Biochemist: Which surface does this nanobody cover? Its target is the carrier domain of Bacillus subtilis polyketide synthase PksJ.

The target sequence: SSLEASLSNMVSAILKVNSEDIDVNTELSEYGFDSVTFTVFTNKINEEFQLELTPTIFFEYGSLHSLAEYLTVEH

The starting binder: EVQLVESGGGLVQPGGSLTLSCAASGFTVSNYPMAWYRQAPGKKRELVAGINPGGIALYDDSVKGRFTISRDNAKNSVYLQMNSLRAEDTAVYYCARSVGRRGGYRPDVWGQGTLVTVSS

This is the structural model for those sequences.
Amino acid sequence: SSLEASLSNMVSAILKVNSEDIDVNTELSEYGFDSVTFTVFTNKINEEFQLELTPTIFFEYGSLHSLAEYLTVEH
Amino acid sequence: EVQLVESGGGLVQPGGSLTLSCAASGFTVSNYPMAWYRQAPGKKRELVAGINPGGIALYDDSVKGRFTISRDNAKNSVYLQMNSLRAEDTAVYYCARSVGRRGGYRPDVWGQGTLVTVSS
């Protein structure tokens, strides 16, 4: 989806990898995300979509696919 | 039997501190994502802090910098250190064991809850 593509581009920028190498079903922690990078990602999402998410969202929605589904339903 | 037992709740003045404890039995806490949720009267239960098996902790923005989740593998326990408490932190706090579901973590075992009241 275009939302998944946007999220993948943000992760690509944070991790310095090609967005094509990002599997939207893989847990972000498996790509080496930590507390700092989750916070950075949260801030980028909030800025782009005008939201007020907190990093705890990634505890419950730890893959780009699951996060995109959540954002579509809730926002 | 898998069981979680919270303790450490009570009445505290604004600006005070409390340490909540969650003693686990029937499983090893370091093998599961563990979390603290809270529920204020009339509100939905909300995730306050979580810690994954690898030790990565995530916090709700309303508590970041004030609360710390930790675990002690020798005691098979999870803790929530709560500092600089505010009236809005008043809630029943629940310890939860979580499991992977649909790309994230979902609670599958809950404790009974421990009441924290922050009031003058």
């Amino acid at each position: 989806s275009s939302l998944e593509a946007s999220l993948s581009n943000m992760v690509s920028a944070i991790l310095k990898v090609n967005s094509e190498d990002i599997d939207v079903n893989t847990e972000l922690s498996e790509y080496g995300f930590d507390s700092v990078t989750f916070t950075v990602f949260t801030n980028k999402i909030n800025e782009e979509f005008q939201l007020e998410l907190t990093p705890t969202i990634f505890f419950e929605y730890g893959s780009l696919h699951s996060l995109a589904e959540y954002l579509t339903v809730e926002h | 039997e898998v069981q979680l037992v919270e303790s450490g709740g009570g009445l505290v003045q604004p600006g005070g501190s409390l340490t909540l404890s969650c003693a686990a039995s029937g499983f090893t806490v370091s093998n599961y994502p563990m979390a603290w949720y809270r529920q204020a009267p009339g509100k939905k239960r909300e995730l306050v802090a979580g810690i994954n098996p690898g030790g990565i902790a995530l916090y709700d923005d309303s508590v970041k910098g004030r609360f710390t989740i930790s675990r002690d593998n020798a005691k098979n326990s999870v803790y929530l250190q709560m500092n600089s408490l505010r009236a809005e932190d008043t809630a029943v706090y629940y310890c939860a064991r979580s499991v992977g579901r649909r790309g994230g973590y979902r609670p599958d075992v809950w404790g009974q809850g421990t009441l924290v009241t922050v009031s003058s």

Structural biologist: The site spans helices and adjoining loops. Every structure and outcome here comes from computation, not measurement. Numbering runs sequentially along each chain, with no antibody scheme, and each variant is built on and compared with the best design so far, the incumbent.

Biochemist: Is L to Q at position 58, in CDR2, worth it?

Structural biologist: Probably not; binding is predicted to fall. A polar amide replaces a hydrophobic side chain, but neither design docks convincingly, so contacts cannot explain the drop.

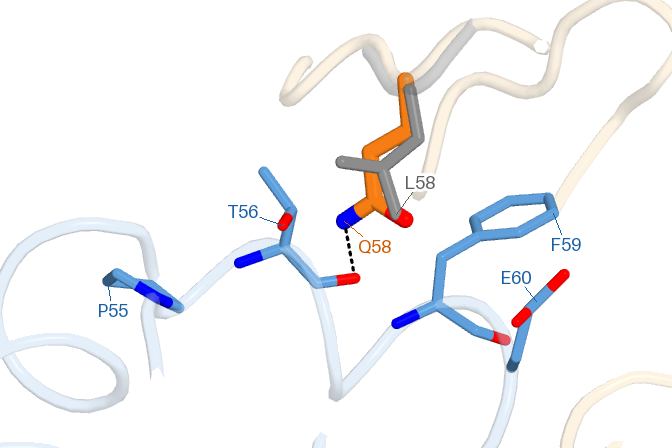
L to Q at position 58, old binder superposed on the new pose, with the old side chain gray, the new orange, and target P55, T56, F59 and E60 blue. The close-ups each come from a single predicted structure, whose polar contacts are dashed; the discussion ignores those that don't recur across predictions.

Biochemist: Would a variant with P to A at position 53, Y to N at 105 and R to T at 106 beat the incumbent?

Structural biologist: Probably not; they are predicted to be even. These CDR2 and CDR3 swaps leave the binder's placement uncertain, and the starting design stays.

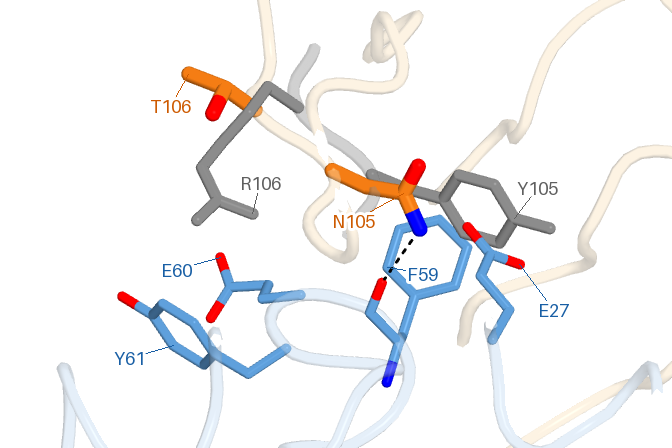
Y to N at 105 and R to T at 106, with target E27, F59, E60 and Y61.

Biochemist: Does combining P to L at position 33, S to K at 98 and Y to H at 105 improve or spoil binding?

Structural biologist: It greatly improves predicted binding, and all three carry forward. A well-defined pose emerges. In CDR1, L33 rests against target F59, while CDR3's K98 hydrogen-bonds to that residue's backbone. Binder H105 hydrogen-bonds to target E27, lies against F59 and E60, and pairs backbones with E60. Covering the phenylalanine plausibly helps, but no swap earns individual credit.

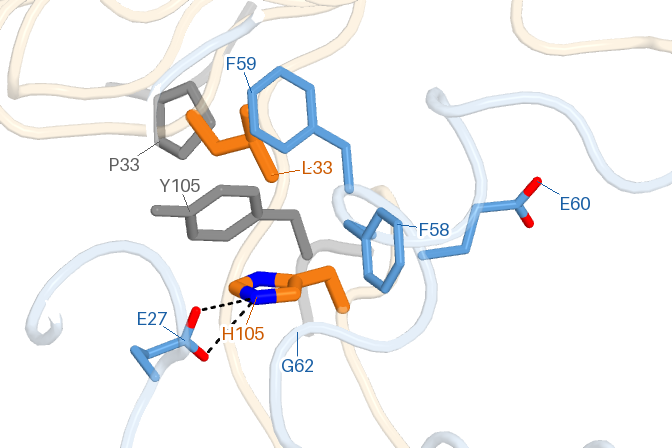
Y to H at 105 and P to L at 33, with target E27, F58, F59, E60 and G62.

Biochemist: How about N to S at position 31? Worth it?

Structural biologist: Not for binding; no change is expected. Neither residue at this CDR1 site consistently reaches the target. Elsewhere, binder A57 gains a backbone hydrogen bond to target S35, while binder D60 and K64 lose bonds to target T54 and T39.

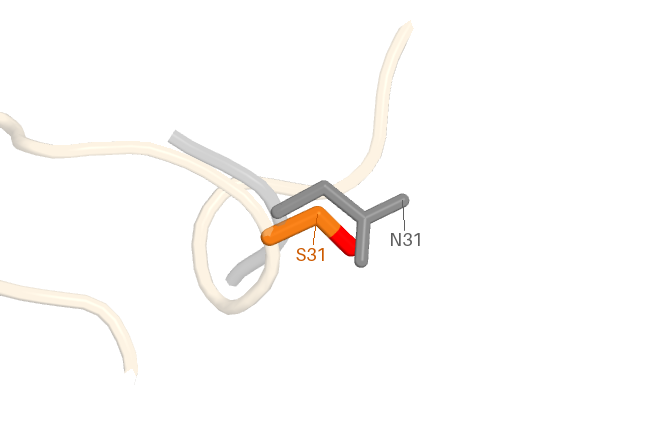
N to S at position 31, with no target residue close enough to draw.

Biochemist: If built, would Y to N at position 59 beat the incumbent?

Structural biologist: Probably not; the prediction is a tie. Both CDR2 residues only graze target T54, P55 and T56, so the ring seems dispensable. Binder K64 loses its hydrogen bond to target T39 without evident cost.

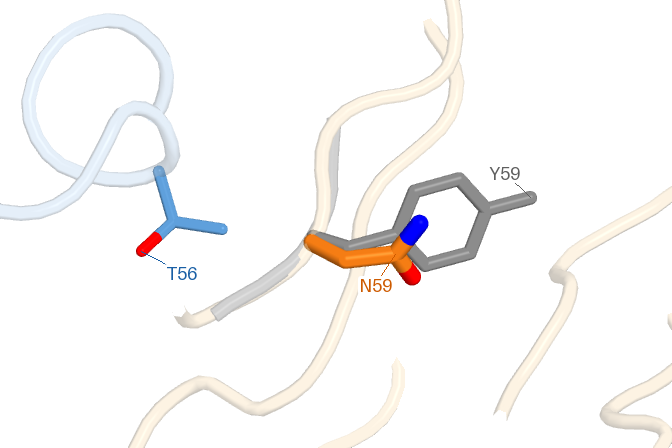
Y to N at position 59, with target T56.

Biochemist: Does G to S at position 100 tend to help or hurt?

Structural biologist: It helps predicted binding slightly and is kept. Glycine has no lasting contact, whereas serine, with its small hydroxyl, hydrogen-bonds to target E27. Binder G103 also gains backbone hydrogen bonds to target S66 and the G62 backbone, suggesting a better-seated CDR3.

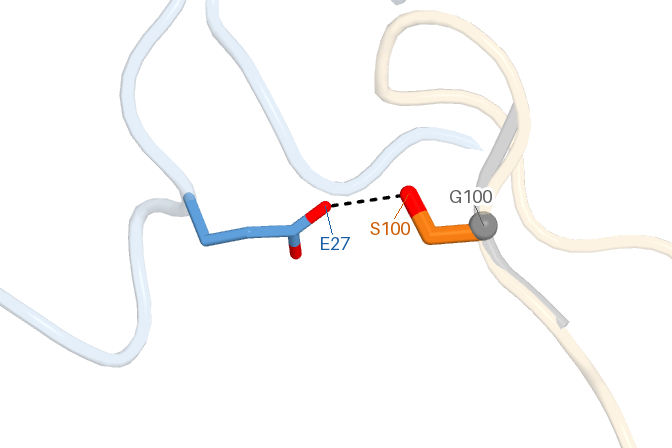
G to S at position 100, with target E27.

Biochemist: On this incumbent, is N to S at position 31 worthwhile?

Structural biologist: Not for binding, which is expected to stay level. Neither residue engages the target steadily. Binder L58 loses touch with target S35, apparently harmlessly.

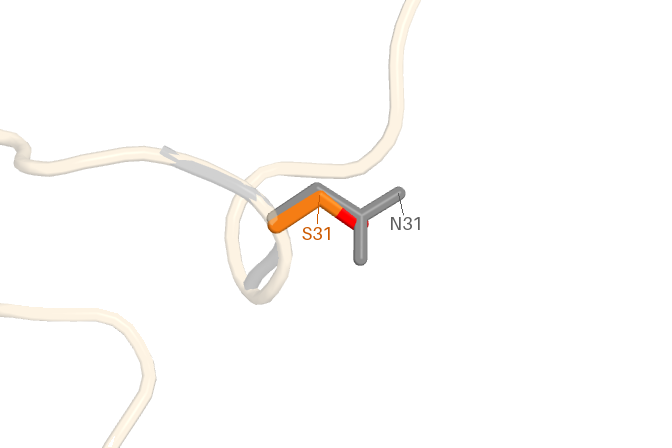
N to S at position 31, with no target residue within drawing range.

Biochemist: Would L to D at position 58 outdo the incumbent?

Structural biologist: Probably not; it is predicted to fall far short. Leucine nestles among target S35, F38, P55, T56 and F59, but with aspartate no reliable pose remains. Burying a charge against this largely nonpolar patch is likely costly.

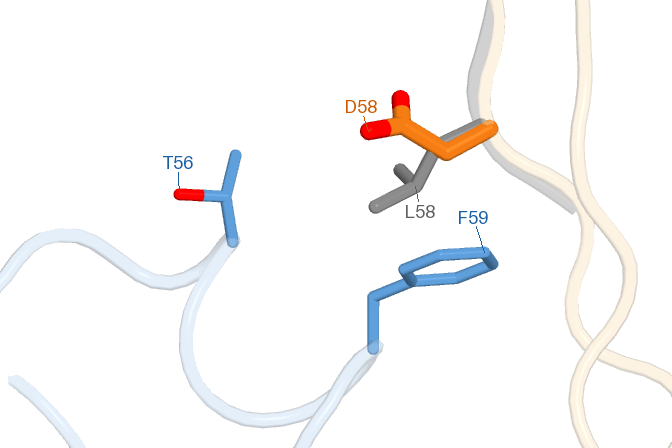
L to D at position 58, old binder superposed on the new pose, with target T56 and F59.

Biochemist: Does G to N at position 103 improve or spoil binding?

Structural biologist: It is predicted to spoil it. Glycine's backbone bonds to target G62 and S66 disappear, and asparagine merely brushes Y61, S66 and E69. Gains elsewhere, including a salt bridge from binder K98 to target E60, apparently cannot compensate. The loop may sit best without a side chain here.

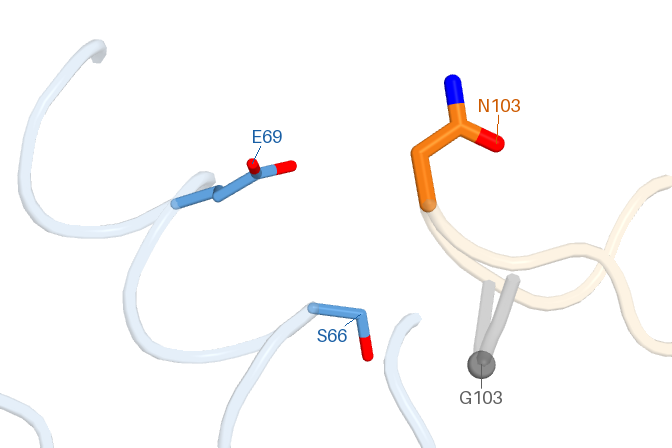
G to N at position 103, old binder superposed on the new pose, with target S66 and E69.

Biochemist: Consider G to L at position 50, I to Y at 56 and G to N at 103. Worth it?

Structural biologist: Probably not; binding is predicted to fall sharply. In the incumbent, G50 skims target F59, I56 lies against target D34 and F38, and G103 makes its backbone bonds. The variant has no dependable placement. Added bulk may crowd the interface, but only the swap at 103 is seen to hurt alone.

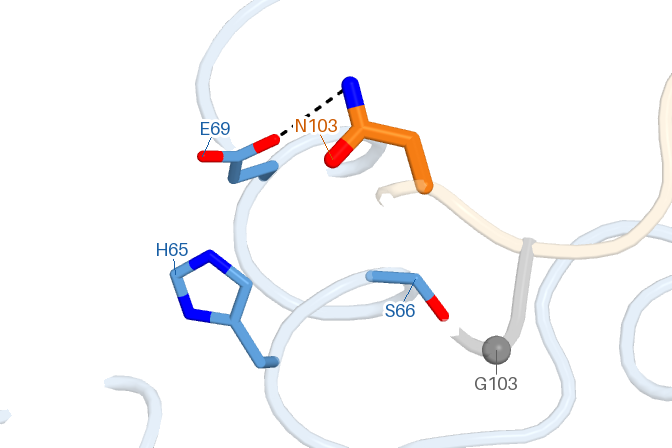
G to N at position 103, old binder superposed on the new pose, with target H65, S66 and E69.

Biochemist: Would R to S at position 106 beat the incumbent?

Structural biologist: Most likely, by a slight predicted margin, so it carries forward. Neither residue at this CDR3 position holds a target contact, leaving the gain unexplained.

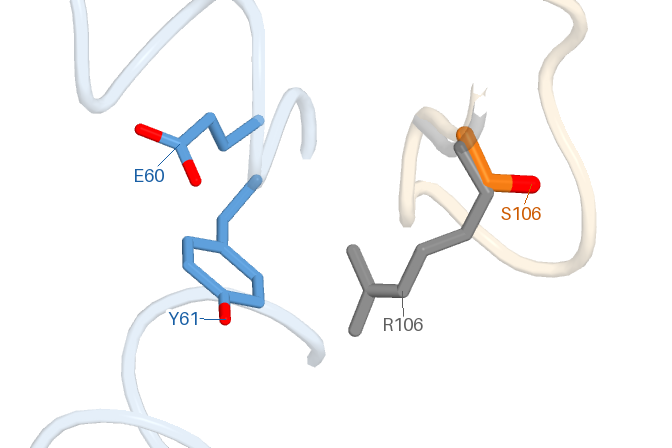
R to S at position 106, with target E60 and Y61.

Biochemist: Does G to I at position 104 help or harm binding?

Structural biologist: It is expected to help, and joins the incumbent. Glycine hardly reaches target E60 and S66, whereas isoleucine packs against Y61. Its branched hydrocarbon probably covers aromatic surface that glycine cannot.

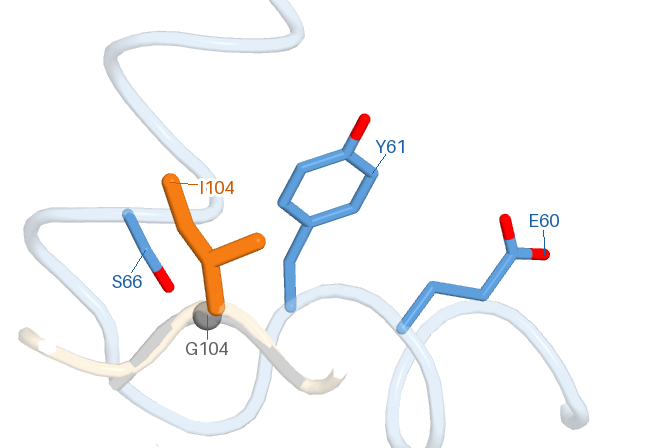
G to I at position 104, with target E60, Y61 and S66.

Biochemist: Are L to M at position 33, S to Y at 100 and G to R at 103 worth making together?

Structural biologist: Probably not; a large loss of binding is predicted. Binder M33 still meets target F59. Y100 trades serine's bond for bonds to the backbone of target N25 and E27. R103 preserves glycine's backbone bonds and also reaches target N25, S63 and H65. Binder H105 loses its bond to target E27, but the contacts hardly explain such a drop, and no single swap can be blamed.

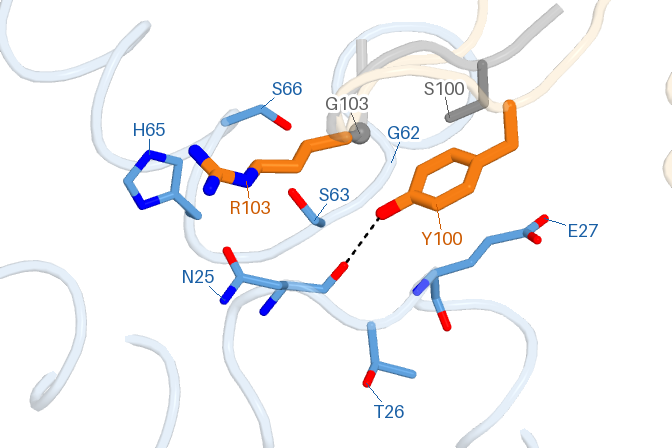
G to R at 103 and S to Y at 100, with target residues including N25, E27, G62 and H65.

Biochemist: Would L to I at position 58 surpass the incumbent?

Structural biologist: Probably not; its modelled binding falls short. Isoleucine retains target F38, P55, T56 and F59 but misses S35, and binder L47 slips off target E60. Losing S35 is tolerated in another variant, so I suspect that branching nearer the backbone fits this patch less well.

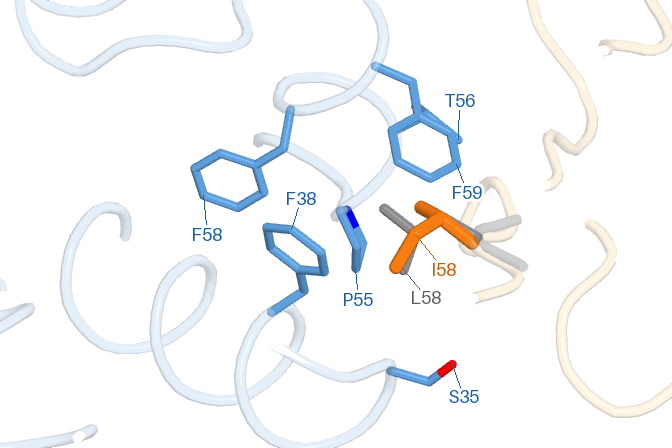
L to I at position 58, with target S35, F38, P55, T56, F58 and F59.

Biochemist: Does H to Y at position 105 improve or spoil binding?

Structural biologist: Seemingly neither, by the prediction, so histidine stays. Tyrosine keeps the bond to target E27, the packing against F59 and E60, and the backbone pairing, while also leaning on E27 and G62. Either polar ring appears adequate, hinting that the earlier leap owes more to binder position 33, 98 or both.

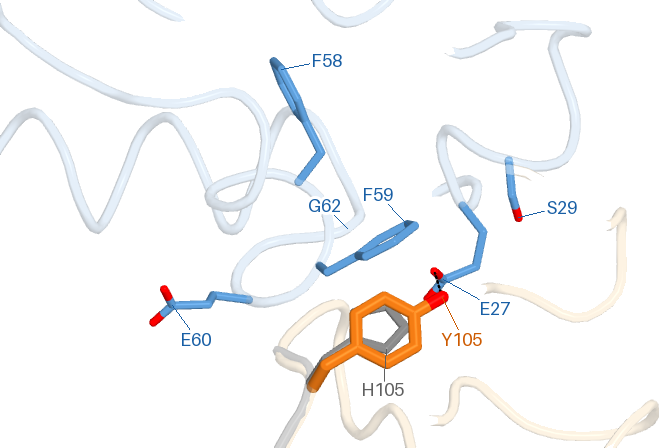
H to Y at position 105, with target E27, S29, F58, F59, E60 and G62.

Biochemist: And L to T at position 58, is that worthwhile?

Structural biologist: Probably not; predicted binding drops steeply. Threonine touches target P55, T56 and F59 but gives up leucine's contacts with S35 and F38. It is presumably too short and polar to fill the patch.

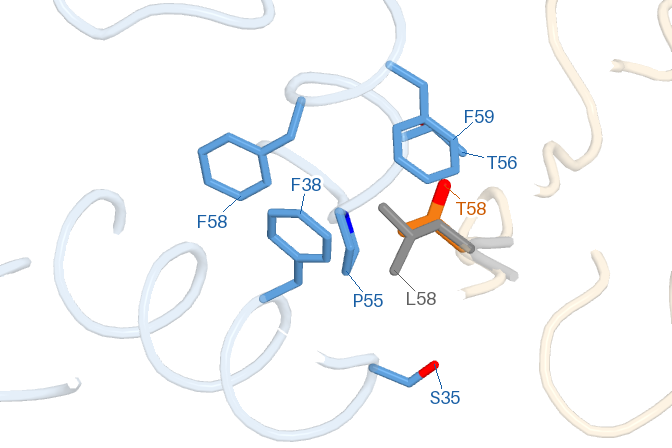
L to T at position 58, with target S35, F38, P55, T56, F58 and F59.

Biochemist: Which design comes out best overall?

Structural biologist: The one carrying P to L at position 33, S to K at 98, G to S at 100, G to I at 104, Y to H at 105 and R to S at 106. Its interface is confidently modelled, and its predicted binding far exceeds the start's.

Its sequence: EVQLVESGGGLVQPGGSLTLSCAASGFTVSNYLMAWYRQAPGKKRELVAGINPGGIALYDDSVKGRFTISRDNAKNSVYLQMNSLRAEDTAVYYCARKVSRRGIHSPDVWGQGTLVTVSS

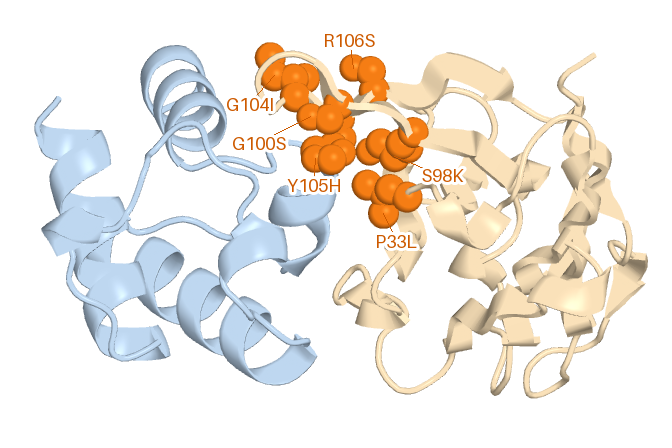
The final complex, target pale blue and binder pale orange, with side chains that differ from the start as orange spheres.

Biochemist: So what does this target want from a binder?

Structural biologist: The predictions favor hydrophobic cover around target F38 and F59, supplied by binder L58, I56 and L33, with K98 bonding to the target backbone. In CDR3 they favor a small hydrogen-bond donor at 100 and histidine or tyrosine at 105, both facing target E27, plus glycine at 103 beside target G62 and S66, and isoleucine at 104 against target Y61.

They argue against charged, polar or beta-branched replacements for binder L58, asparagine at 103, and the bulkier combinations involving 50 and 56 or 100 and 103. Extra contacts alone do not ensure better predicted binding.